Designing a nanobody against a MarR family regulator

The target is a MarR family transcriptional regulator from Ligilactobacillus.

Target sequence: MDNMNKSTIEYLVAKFNRKIRLSLNRELLKYGLNEANFYYLFVVINNPGINQVQMIKLLDREQSIVTKQISNLVKNGWLEKRKSTTDHRQTELYPTSKTLDNIDDITEITEKVSAEVTSNLSEKESATLQKLLQKVL

Starting nanobody, numbered sequentially rather than by an antibody scheme: EVQLVESGGGVVQPGRSLRLSCAASGFIFSRFRMSWVRQAPGKGLEWIGDIRLNGKTKYNPSLKSLVTISRDDSTNTLYLQMNSLRAEDTAIYYCAKMGYGGFPDSYLWGKGTLVTVSS

Here is the predicted structure of the unmutated complex.
């Protein structure tokens, strides 16, 4: 039964991720956001004027997924597109006032979810978990 | 280009008060959380507190009664008021722009200002 240690890590990570995703989706529902798209807001607010090519590289995700999520966020008033002044074929992404007015509260949701999913750990254990995850990733 | 320039440090006697300033440029100051952090000689970094967009603050519990963080969005300036200074408050004090989303490179730091509490 020596395979149980390897399966246990893979299973535990999948289960932990599911806890995080479910909690994020619950907390973000009132914004019309979910675990798959809210992070794009953080990328754009940290990098105003970022284009889709830069977004795809930074998020390391398929172009079709990134394009669809950006389009939905623009349609729902979170982001706006502006044409680049140096290359009119490129669009640059900016946060709207909706994003700027809500981003602090959305950030607090991520802190709340992190605390919830690690509530059985001490502060030292949580810090150790974070360091070990950074080491693996 | 984001720039954070701390000022107001110097030598101060125990028991006195001191206000530090941080002049910010190169970003929309009113849209970011800001933080103060210090590093005493030979010690690690110590979080002092942060201030949100609406002006609400959170403080290190061990410093809460001794410090006040404020911001003036009209002048792009962050402040740290410190009261009843003690020798253990001797440190380099850093201003920080907090990024969103926990990205490793989203925090930006000033170069710091030295405060020495000495008789």
């Amino acid at each position: 039964m020596d395979n149980m240690n390897k399966s246990t890590i893979e299973y535990l990570v999948a289960k932990f991720n599911r806890k995080i995703r479910l909690s994020l989706n619950r907390e973000l529902l009132k914004y019309g956001l979910n675990e798959a798209n809210f992070y794009y807001l953080f990328v754009v607010i940290n990098n105003p004027g970022i284009n889709q090519v830069q977004m795809i590289k930074l998020l390391d995700r398929e172009q079709s997924i990134v394009t669809k999520q950006i389009s939905n966020l623009v349609k729902n008033g979170w982001l706006e597109k502006r044409k680049s002044t140096t290359d009119h074929r490129q669009t640059e992404l900016y946060p709207t006032s909706k994003t700027l007015d809500n981003i602090d509260d959305i950030t607090e949701i991520t802190e709340k979810v992190s605390a919830e999913v690690t509530s059985n750990l001490s502060e030292k254990e949580s810090a150790t978990l974070q360091k070990l995850l950074q080491k693996v990733l | 280009e984001v720039q954070l320039v701390e000022s107001g440090g110097g030598v101060v006697q125990p028991g006195r008060s001191l206000r530090l300033s941080c002049a910010a440029s190169g970003f929309i100051f009113s849209r970011f959380r800001m933080s103060w952090v210090r590093q005493a000689p030979g010690k690690g970094l110590e979080w002092i507190g942060d201030i949100r967009l609406n002006g609400k603050t959170k403080y290190n519990p061990s410093l809460k009664s001794l410090v006040t963080i404020s911001r003036d969005d009209s002048t792009n300036t962050l402040y740290l008021q410190m009261n009843s200074l003690r020798a253990e408050d001797t440190a380099i004090y850093y201003c920080a722009k907090m990024g969103y989303g926990g990205f490793p490179d989203s925090y930006l730091w000033g170069k710091g200002t030295l405060v020495t509490v000495s008789s």

All structures and binding outcomes here are computer predictions, not measurements.

1. Should a mutant with R to Y at position 33, Y to P at 100, G to Y at 101 and F to Y at 103 bind worse than the starting design, our first template? Yes, it is predicted to bind far worse, with no reliable pose. In the template, binder R33 forms salt bridges with target D104 and E111, while binder Y100 and F103 cover a hydrophobic patch around target F42. Losing charge and an aromatic ring may both hurt.

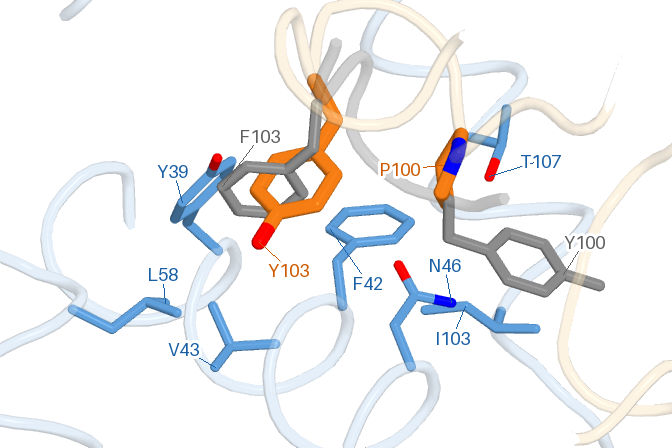
Mutations F to Y at 103 and Y to P at 100, with old side chains gray, new ones orange, and target residues, including Y39, F42 and N46, blue. Throughout, dashed lines are the polar contacts of just the one model drawn; the discussion ignores those that don't recur across predictions.

2. Does Y to W at position 100 make the binder stickier? No, it is modelled as about equally sticky, so the template stays. The larger ring keeps tyrosine's contacts and adds packing against target N46 and D104. Losses elsewhere, including binder R31's salt bridge to target D101, may offset this.

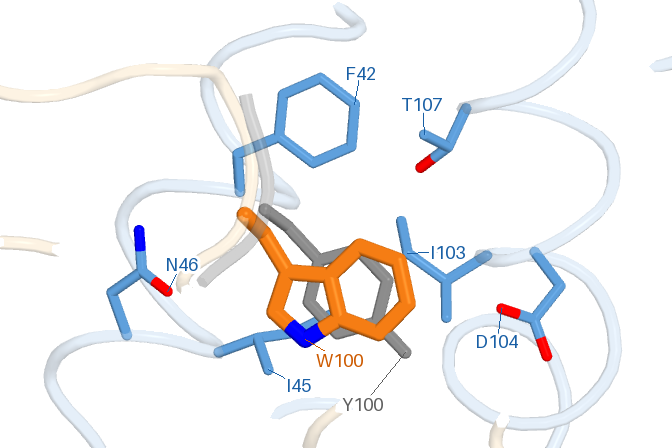
Y to W at 100, beside target F42, I45, N46 and D104.

3. Will F to Q at position 103 let the binder engage the target more strongly? Yes, more strongly in the prediction, and this mutant becomes the template. Phenylalanine lies against target Y39, F42, V43 and L58, whereas glutamine's polar amide hydrogen-bonds to Y39. Binder L53 also gains a backbone hydrogen bond to target D104. These bonds may outweigh the lost packing here.

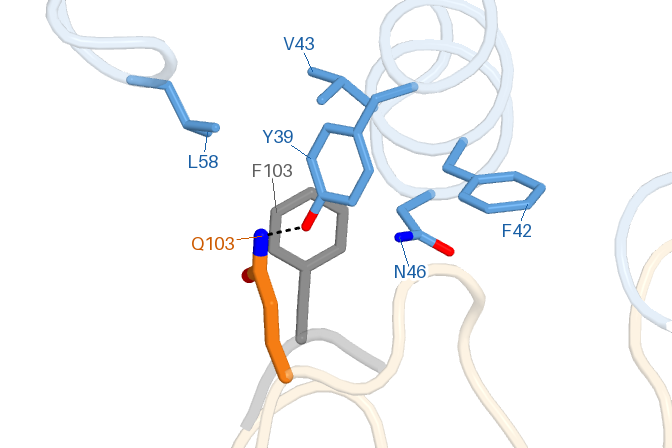
F to Q at 103, beside target Y39, F42, V43 and L58.

4. After F to Y at position 32, R to A at 33, L to I at 53 and G to I at 101, does the nanobody bind more or less avidly? Far less avidly, the model suggests, and it cannot be placed with confidence. Alanine cannot replace R33's salt bridge to target E111, and isoleucine at 101 may crowd target Y39 and F42.

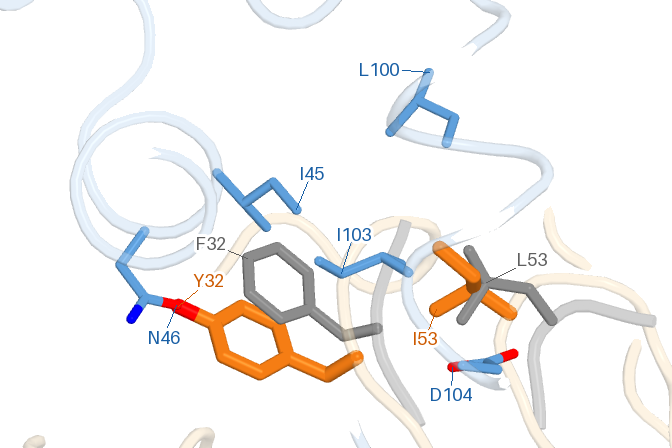
L to I at 53 and F to Y at 32, near target I45, N46 and D104.

5. How does L to R at position 53 alter the interaction? The predicted interaction is diminished. Arginine keeps the backbone hydrogen bond to target D104 but shifts its packing from D104 to target L100, whose backbone it also bonds. Binder Y100 stops packing against target N46, yet other contacts form, so the cause is unclear.

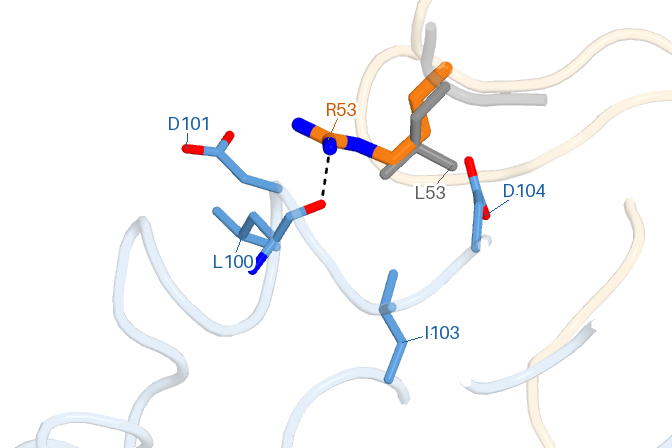
L to R at 53, beside target L100, D101 and D104.

6. Do R to G at position 31, F to Q at 32, R to K at 52 and L to I at 53 raise, lower or preserve binding? They lower predicted binding sharply. Glycine gives up R31's contact with target L100, and glutamine trades F32's packing on target I45 and N46 for a hydrogen bond to I45's backbone. Binder positions 33 and 52 both lose their salt bridges to target E111, although K52 pairs with target E108.

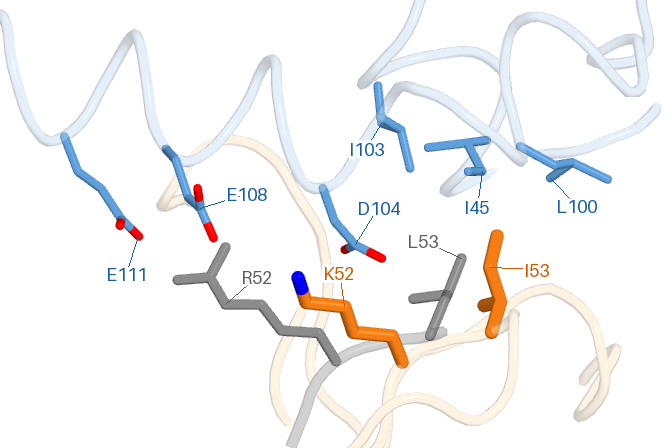
R to K at 52 and L to I at 53, near target L100, D104, E108 and E111.

7. Should Y to F at position 100 leave the binder worse than the template? Yes, it is expected to bind worse. Phenylalanine still rests on target F42, I45 and I103 and keeps the backbone hydrogen bond to target N46, but no longer packs against that residue. The hydroxyl seems to matter, perhaps by seating the ring.

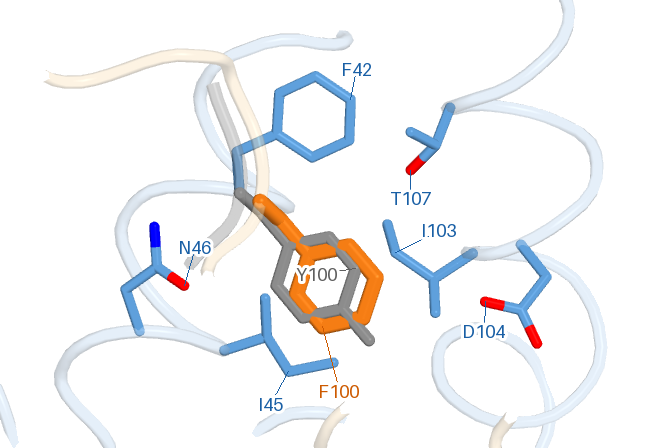
Y to F at 100, beside target F42, I45, N46 and I103.

8. Do I to V at position 28, R to Y at 31, L to R at 53 and Q to F at 103 make the binder stickier? Yes, it is predicted to be stickier, and all four enter the template. Where binder R31 meets only target L100, Y31 spreads across target I45, P48, P95 and L100, a nonpolar surface suited to a ring. V28 grazes target P48, R53 forms a salt bridge with target D101, and F103 swaps glutamine's hydrogen bond for packing on target Y39, F42, V43 and N46. Compared singly, R53 and F103 fare worse than leucine and glutamine, so context may matter; no mutation here earns individual credit.

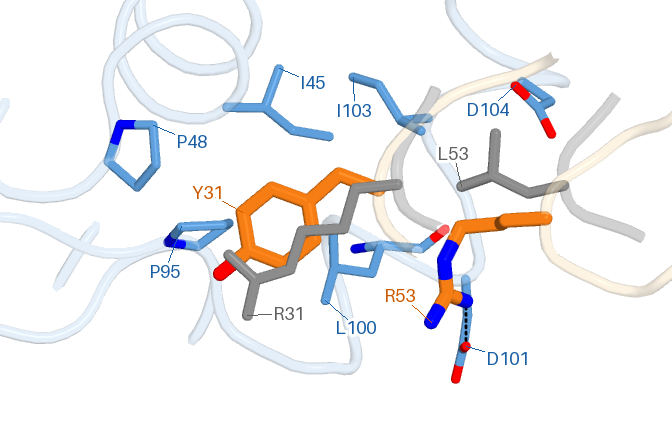
R to Y at 31 and L to R at 53, near target I45, P48, P95, L100 and D101.

9. Will Y to D at position 107 let the binder engage more strongly? Yes, computed binding is stronger, making this mutant the template. Neither residue touches the target steadily, and binder F103 merely loses its packing on target N46, so contacts do not explain the gain. An effect on loop shape is possible.

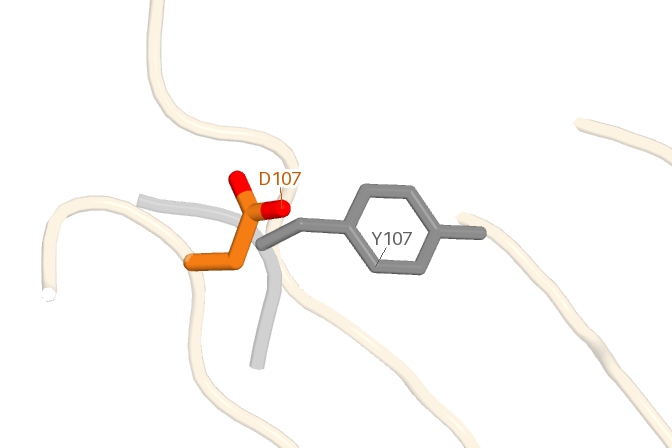
Y to D at 107, with no target residue close enough to draw.

10. After Y to I at position 31, F to Y at 32, R to A at 53 and G to D at 99, is binding more or less avid? Far less avid in the model, which finds no dependable pose. The mutant removes Y31's ring from the patch around target P48, along with the R53 side chain that now bonds target L100's backbone. Aspartate may also fit poorly where glycine skims target N46.

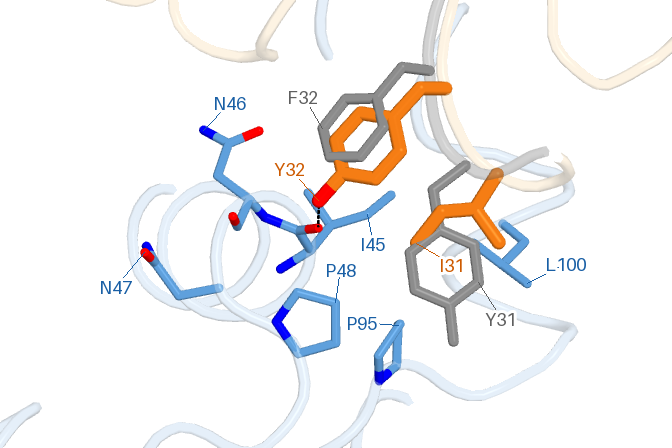
Y to I at 31 and F to Y at 32, near target N46, P48 and P95.

11. How do F to R at position 32, R to H at 33, R to Y at 53 and Y to G at 100 alter the interaction? It is predicted to be greatly diminished, with no convincing placement. Glycine cannot cover target F42, I45 and I103 as tyrosine does, and mostly neutral histidine is probably a poor partner for target E111.

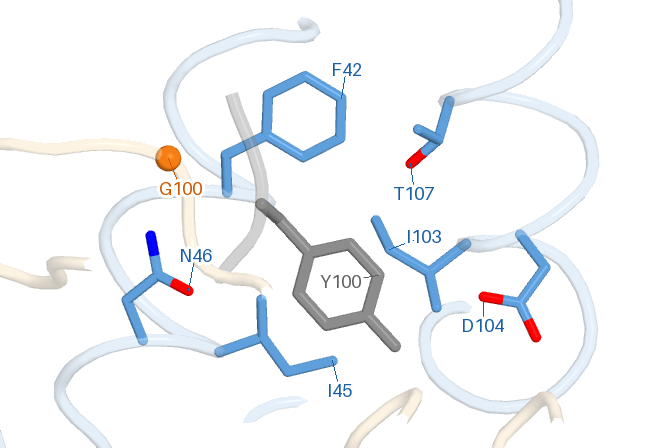
Y to G at 100, laid onto the template's pose beside target F42, I45 and I103.

12. Do R to Y at position 52, R to K at 53, Y to I at 100 and F to Q at 103 raise, lower or preserve binding? They greatly lower computed binding. Y52 lacks arginine's salt bridges to target D105 and E108, and I100 keeps hydrophobic contact but loses the hydrogen bond to target D104. K53 pairs with target D101 and Q103 again bonds target Y39, apparently without compensating.

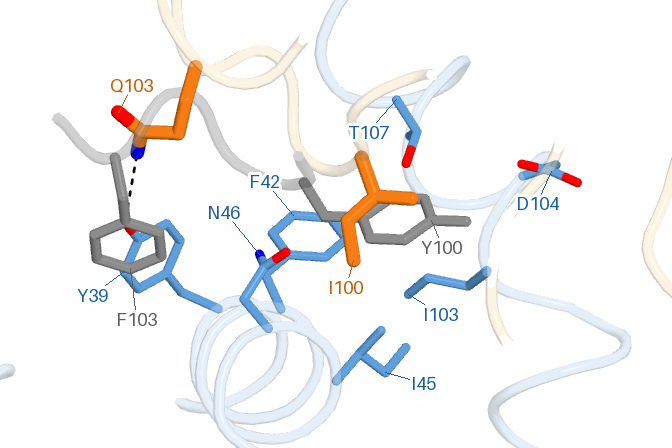
Y to I at 100 and F to Q at 103, near target Y39, F42 and D104.

13. Should Y to F at position 100 make the present template bind worse? Yes, far worse by prediction. The residue loses its hydrogen bonds to target D104 and N46 and leaves target I45 and I103, touching only F42 and T107. Binder R53 and G101 also lose hydrogen bonds. Since only a hydroxyl is removed, that group probably helps anchor the whole pose.

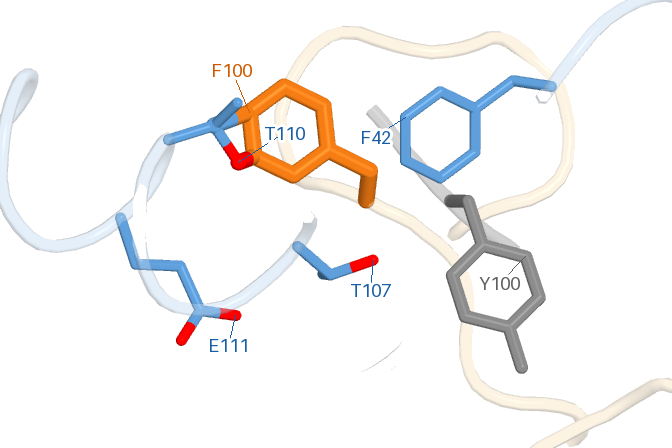
Y to F at 100, with the old binder laid onto the new pose near target F42 and T107.

14. Do Y to W at position 31, R to Y at 33, K to R at 58 and Y to L at 100 make the binder stickier? No, it is modelled as far less sticky. W31 covers the same patch as tyrosine, and position 58 switches its salt bridge from target E108 to E111. Y33 bonds target D104 but forfeits arginine's bridge to E111, while leucine loses Y100's hydrogen bond to D104. Either loss could contribute.

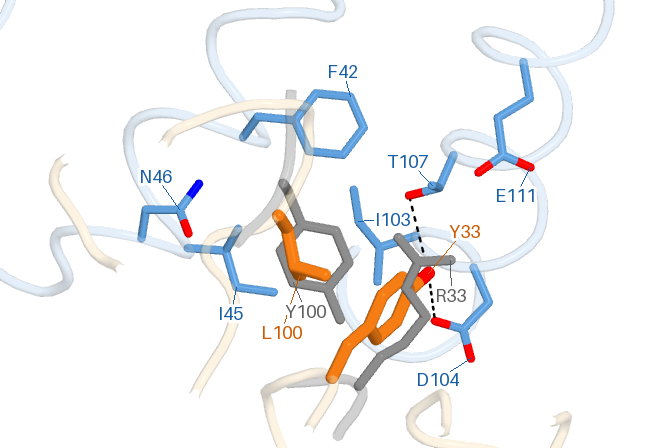
Y to L at 100 and R to Y at 33, near target F42, D104 and E111.

15. Will Y to R at position 31, G to A at 99, Y to V at 100 and F to Y at 103 let the binder engage more strongly? No, predicted engagement is far weaker, and no trustworthy pose emerges. Removing the rings at 31 and 100, which both meet target I45, plausibly strips away much of the nonpolar fit.

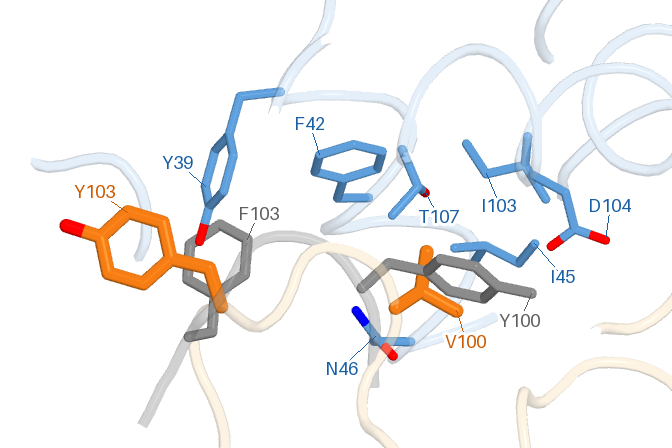
Y to V at 100 and F to Y at 103, near target Y39, F42 and I45.

16. After Y to I at position 31, F to Y at 32, M to N at 98 and G to F at 101, does the nanobody bind more or less avidly? Far less avidly, the calculation suggests, and its placement is uncertain. Binder M98 has no stable target contact, but Y31 packs broadly and G101's backbone bonds target Y39. A bulky replacement for glycine may distort that loop, though its effect is not isolated.

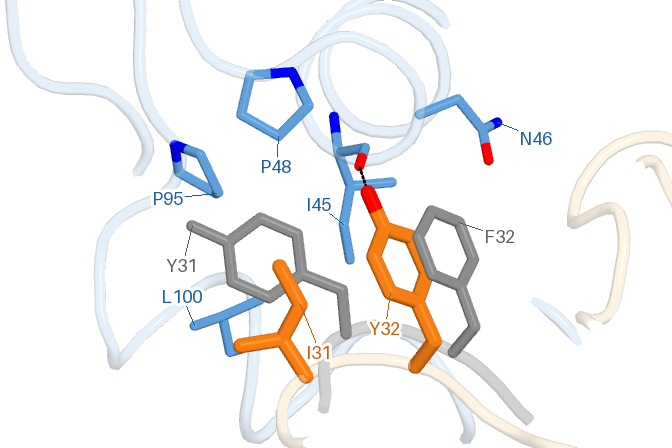
Y to I at 31 and F to Y at 32, near target I45, N46, P48 and L100.

The best design is mutant 9, predicted to bind far better than the start, with moderate confidence in its interface. It carries I to V at position 28, R to Y at 31, L to R at 53 and Y to D at 107; position 103 is back to F.

Final sequence: EVQLVESGGGVVQPGRSLRLSCAASGFVFSYFRMSWVRQAPGKGLEWIGDIRRNGKTKYNPSLKSLVTISRDDSTNTLYLQMNSLRAEDTAIYYCAKMGYGGFPDSDLWGKGTLVTVSS

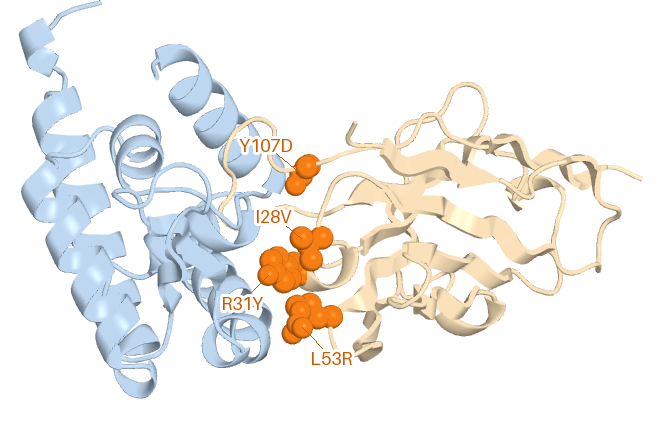
The final complex, with the target pale blue, the binder pale orange and side chains that differ from the start as orange spheres.

The predictions favor aromatic rings on the target's nonpolar patches and positive charges along its acidic helix. Binder position 100 prefers tyrosine, which covers target F42, I45 and I103 while bonding N46 and D104; tryptophan does about as well in the starting design. Y31 suits the patch around target P48 and P95, and F32 rests on target N46. Position 103 can meet target Y39 through phenylalanine's packing or glutamine's hydrogen bond. Binder R33, R52 and K58 complement target D104, D105, E108 and E111. R53 reaches target L100 but is favored only in combination, and aspartate at 107 helps without steady contact.

Above all, the predictions argue against removing the hydroxyl of binder Y100. They also disfavor replacing R33 or R52 and enlarging G99 or G101, although that evidence comes only from mutants with several mutations.